A glutamine on one helix of the target sat against two antibody tyrosines, with hydrophobic and charged side chains spread across the site around it. The target was a bacterial toxin of the RelE/ParE family, from a type II toxin-antitoxin system, and the binder was an antibody Fv. All structures and outcomes here were computed by a structure prediction model, and real binding may differ.

The target sequence was: MATVEITQKALADLERLFDFIAAENPRKAREQILSVRKAFELLADHPLLGRPAEKGRRELILSRGRYGYIAKYRWLPAEDIVLILAVRHQLEAGYAGE

The starting antibody, numbered sequentially along each chain, was: VH: QVQLVQSGAEVKKPGASVKVSCKASGYTVEERAMNWMRQAPGQGLEWMGWIFQWLLLTKYADKFQGRVTFTLDTSISTAYMELSRLRSDDTAVYYCARDNPQELAFAYWGQGTLVTVSS VL: DVVMTQSPLSLPVTLGQPASISCRSSQSLVDDDGDSALHWYLQKPGQSPQLLIYKASNRASGVPDRFSGSGSGTDFTLKISRVEAEDVGVYYCMQYVQAPYTFGQGTKLEIK

The first mutant carried heavy-chain L104D, in CDR-H3, and gave a large predicted loss. The leucine had rested against target K9 and A12. With aspartate, the antibody could not be placed reliably, so there were no new contacts to read. Perhaps this version of the interface depended on that nonpolar contact. The starting design stayed as the baseline, the best design so far.

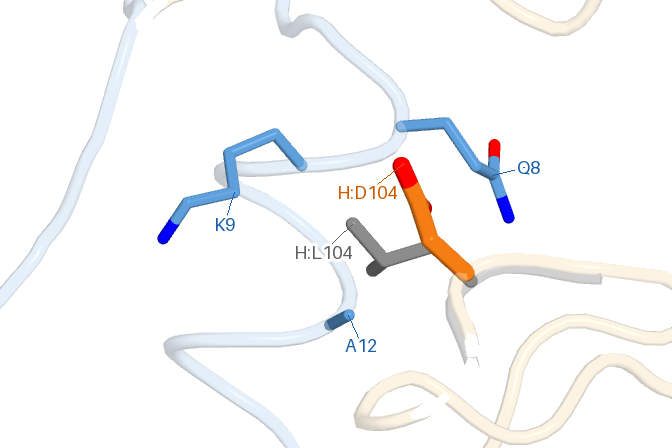
Heavy-chain L104D is laid onto the earlier pose near target Q8, K9 and A12, with the old side chain gray, the new one orange and target residues blue. Throughout, dashed lines are the polar contacts of just the one model drawn; the text follows the consensus of the predictions, so the two can differ.

Light-chain D32E, in CDR-L1, scored above the baseline. The aspartate had leaned on target R57 and formed salt bridges with target R57 and K72. Glutamate kept both bridges and lay against target L85 and A86 instead. Its extra methylene probably let it reach nonpolar surface while still pairing with the basic residues. This mutant became the baseline.

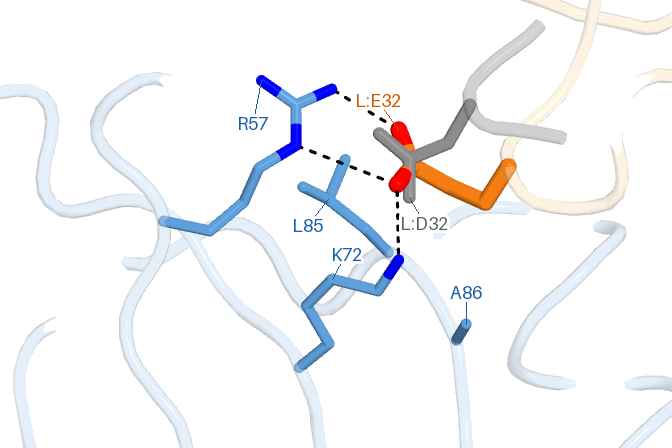
Light-chain D32E is shown with target R57, K72, L85 and A86.

With heavy-chain L104E, the antibody was a far poorer predicted binder. Again the leucine beside target K9 and A12 was removed, and again no trustworthy pose emerged. A longer acid might have paired with the lysine, but it apparently could not replace leucine in this setting. The substitution was dropped.

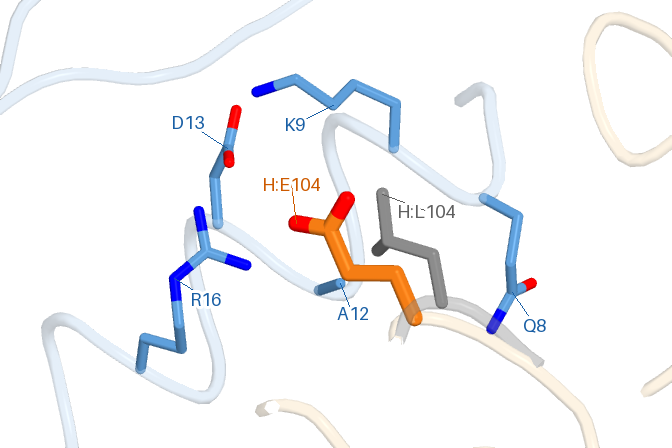
Heavy-chain L104E is laid onto the earlier pose beside target Q8, K9, A12, D13 and R16.

Heavy-chain W54L, in CDR-H2, brought a predicted gain. Like the tryptophan, leucine touched target F18 and I33 and kept a backbone hydrogen bond with target R37. The differences lay nearby: heavy-chain E30 and E31 both formed salt bridges with target R30, and heavy-chain E31 settled against target F18. The smaller side chain may have let CDR-H1 approach more closely. It was carried forward.

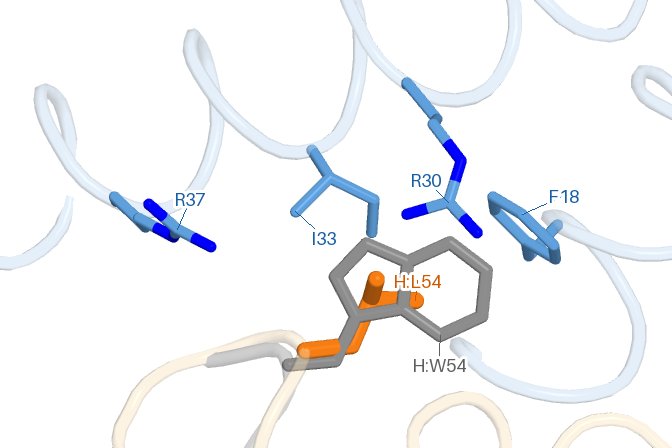
Heavy-chain W54L appears among target F18, R30, I33 and R37.

Heavy-chain A33S, in CDR-H1, left the prediction essentially unchanged. Serine traded the alanine's contact with target L11 for a hydrogen bond to target Q8, while the backbone hydrogen bond with target E15 remained. Elsewhere, light-chain D33 came close to the like-charged target D13. These changes seemed to cancel, and alanine stayed.

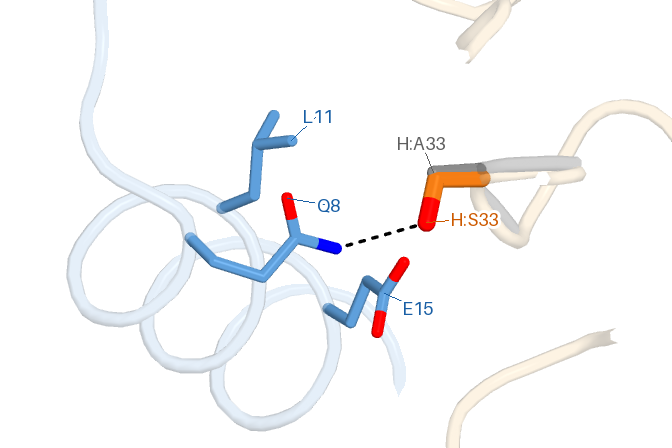
Heavy-chain A33S is drawn with target Q8, L11 and E15.

The next mutant combined heavy-chain K59N, in CDR-H2, with light-chain E32L, and scored level with the baseline. Asparagine gave up the lysine's salt bridge with target E5. Leucine lost the bridges to target R57 and K72 but lay against target R57 and L85. Among other shifts, light-chain D31 gained a salt bridge with target K9. New contacts may have offset the lost ones, though the two substitutions could not be judged separately. Neither was kept.

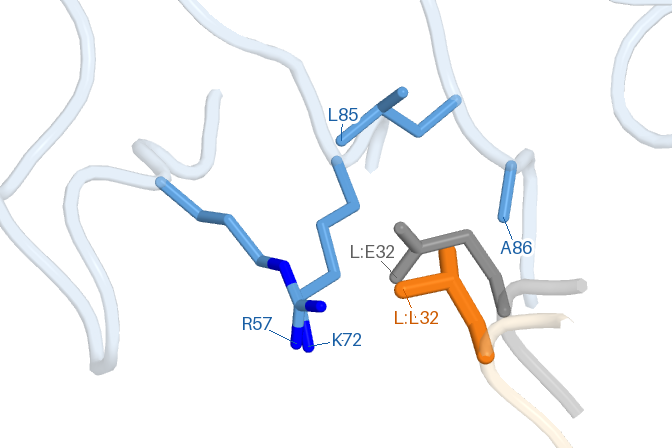
Light-chain E32L is shown beside target R57, K72, L85 and A86.

Heavy-chain F52V, in CDR-H2, made little predicted difference. Phenylalanine had covered target L11 and E15, whereas valine reached only the leucine. Its neighbours adjusted, with heavy-chain L57 meeting target I6 and heavy-chain L55 exchanging target V36 for L14. The loop seemed able to compensate for the missing ring, and the baseline stood.

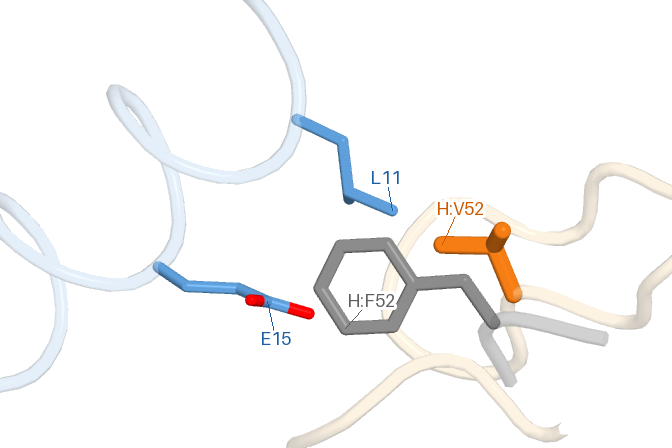
Heavy-chain F52V appears with target L11 and E15.

Heavy-chain L56G in CDR-H2 and heavy-chain D99I in CDR-H3 together made a better predicted binder. Glycine nearly let go of target R37, where the leucine had rested. The aspartate had sat near the negative charge of target E15, and isoleucine instead fitted against target A12 and E15. Relief of that repulsion was a plausible reason, but glycine may also have helped its loop resettle, since heavy-chain F52 now met target I33. Neither substitution was tested alone, and both entered the baseline.

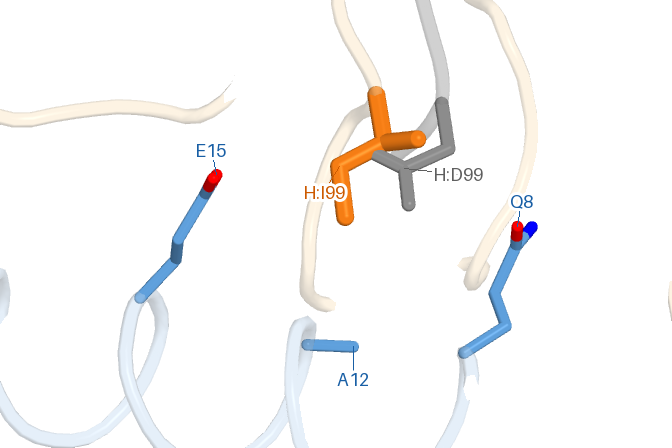
Heavy-chain D99I is shown with target Q8, A12 and E15.

Heavy-chain R98H, at the base of CDR-H3, scored about the same as this baseline. Arginine had only grazed target E15, and histidine made no lasting contact. Heavy-chain R32 gained a salt bridge with target E15 while leaving target F18. The position looked peripheral to the interface, and arginine was retained.

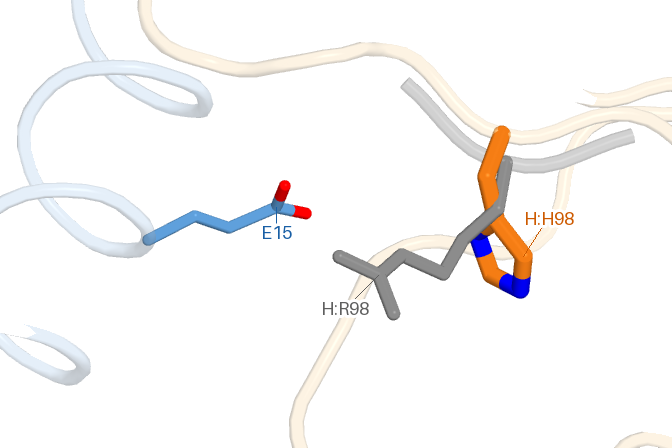
Heavy-chain R98H is drawn near target E15.

For heavy-chain L55I, in CDR-H2, the result was a predicted loss. Leucine had nestled among target L14, I33, V36, R37 and F40, a largely hydrophobic patch. Isoleucine held only target L14 and I33. The two side chains are the same size, so shape was the likely cause, with isoleucine branching closer to the backbone. Leucine stayed.

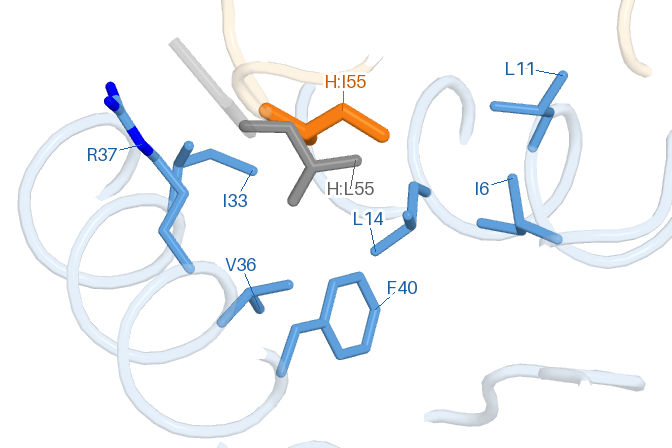
Heavy-chain L55I appears among target residues including L14, I33, V36, R37 and F40.

A mutant pairing heavy-chain R32Q, in CDR-H1, with heavy-chain K59N scored below the baseline. Glutamine still touched target E15 but lacked the arginine's salt bridge with target D19 and its contact with target F18. Asparagine again lost the bridge to target E5, and CDR-H3 loosened around target A12. Removing both positive charges probably weakened the match to these acids, but the cost could not be divided between them. The pair was set aside.

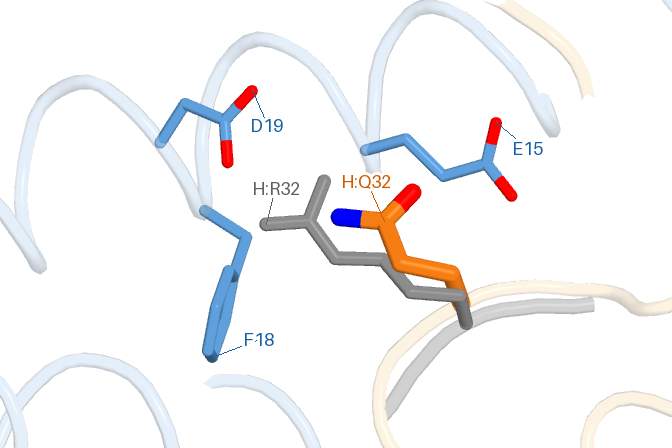
Heavy-chain R32Q is shown with target E15, F18 and D19.

Light-chain D33G, in CDR-L1, produced neither a predicted gain nor a loss. Aspartate had lain against target K9 and formed a salt bridge with it, while glycine hardly reached it. That bridge apparently added little, as can happen when water competes for charged groups. The baseline was unchanged.

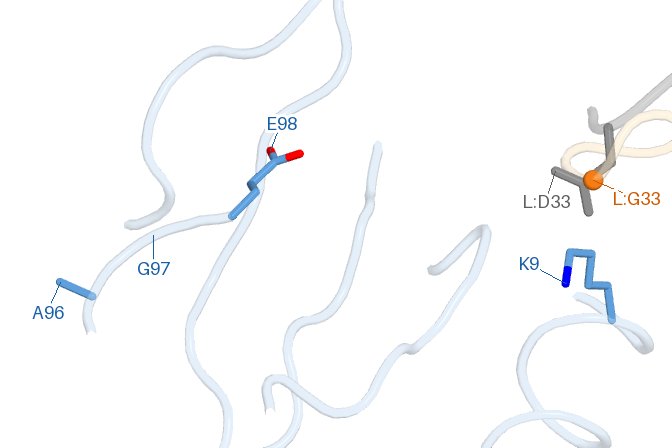
Light-chain D33G is drawn with target K9, A96, G97 and E98.

Heavy-chain K59Y came out even with the baseline. Tyrosine lay against target E5 in place of the lysine's salt bridge, suggesting that surface contact could stand in for charge pairing here. Lysine remained.

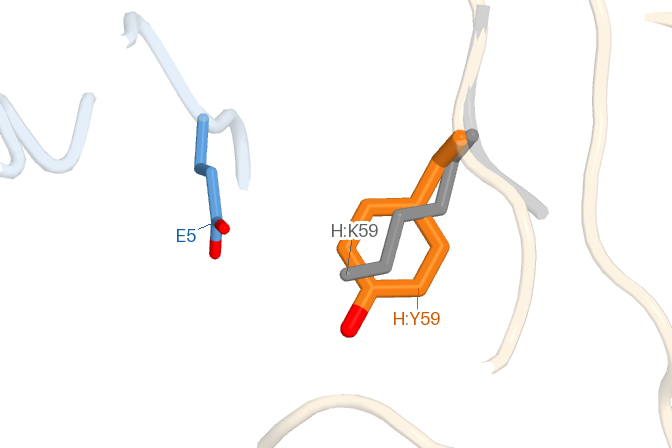
Heavy-chain K59Y appears beside target E5.

Heavy-chain R32F was a poorer predicted binder than the baseline. The ring touched target E15 and D19, but the salt bridge with the latter and the contact with target F18 were gone. A nonpolar ring offers two acids no countercharge. Together with the glutamine mutant, this suggested that the position favored a positive charge, and arginine stayed.

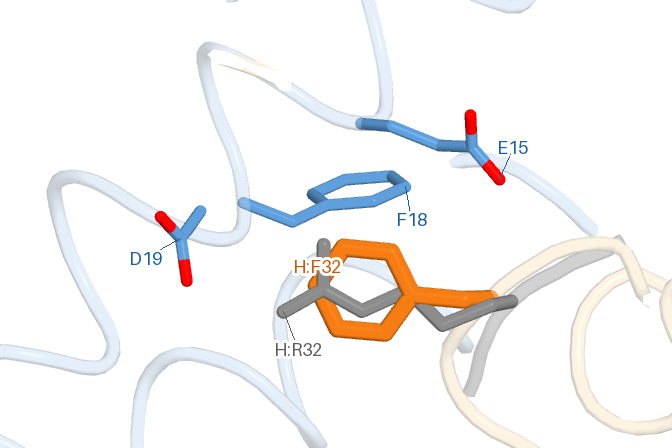
Heavy-chain R32F is shown with target E15, F18 and D19.

Heavy-chain L55V led to a predicted loss. Like isoleucine, valine kept target L14 and I33 but missed target V36, R37 and F40. Both side chains branch at the beta carbon, and their shared pattern supported the inference that leucine's more distant branch filled this patch better. Valine was not adopted.

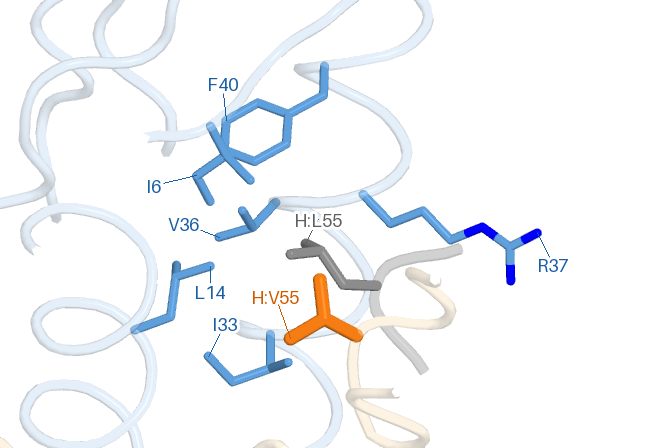
Heavy-chain L55V is drawn among target I6, L14, I33, V36, R37 and F40.

Heavy-chain L104E, made again on the current baseline, scored about level with it. Where leucine had touched target K9 and A12, glutamate kept the alanine contact, formed salt bridges with target K9 and R16, and made a backbone hydrogen bond with target Q8. It also sat near the like-charged target D13. Since its earlier large predicted loss, the baseline had acquired heavy-chain W54L, L56G and D99I, which may have anchored the complex well enough to accommodate the acid. Leucine was kept.

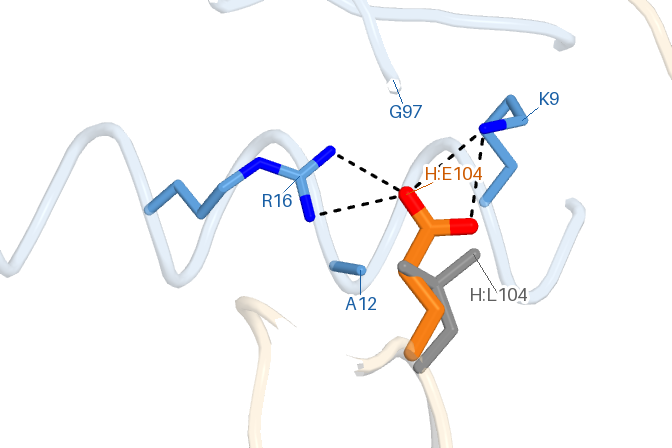
Heavy-chain L104E is shown with target K9, A12, R16 and G97.

The best design overall carried light-chain D32E and heavy-chain W54L, L56G and D99I, and was a far better predicted binder than the start. Its sequence was: VH: QVQLVQSGAEVKKPGASVKVSCKASGYTVEERAMNWMRQAPGQGLEWMGWIFQLLGLTKYADKFQGRVTFTLDTSISTAYMELSRLRSDDTAVYYCARINPQELAFAYWGQGTLVTVSS VL: DVVMTQSPLSLPVTLGQPASISCRSSQSLVDEDGDSALHWYLQKPGQSPQLLIYKASNRASGVPDRFSGSGSGTDFTLKISRVEAEDVGVYYCMQYVQAPYTFGQGTKLEIK

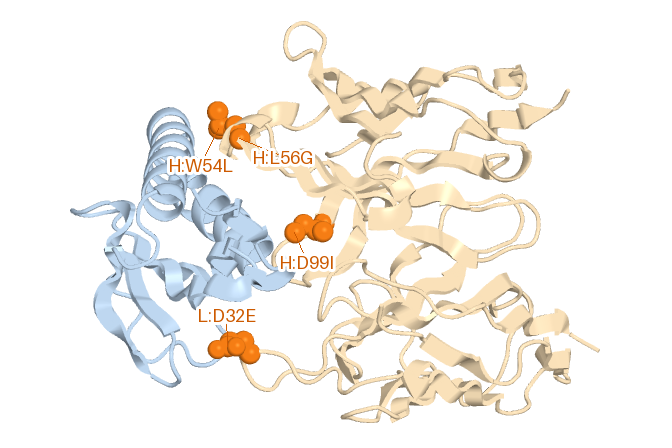
The whole final complex is shown with the target pale blue, the binder pale orange and the side chains that differ from the start as orange spheres.

So what did this target want from a binder? The predictions favored a well-fitted hydrophobic CDR-H2, with leucine at heavy-chain 55 reaching target V36 and F40, and leucine over tryptophan at heavy-chain 54. They also favored isoleucine at heavy-chain 99, against target A12 and E15, in combination with glycine at heavy-chain 56. Around these, the preferred design matched charges: heavy-chain R32 with target D19, heavy-chain E30 and E31 with target R30, and light-chain E32 with target R57 and K72. Light-chain Y96 and Y101 rested on target Q8, though they were never varied.

Heavy-chain positions 33, 52, 59 and 98 and light-chain position 33 tolerated the single substitutions tried. The predictions argued against beta-branched residues at heavy-chain 55 and against losing the positive charge at heavy-chain 32. At heavy-chain 104, leucine was the safer choice, since an acid was tolerated there only after the rest of the modelled interface had improved.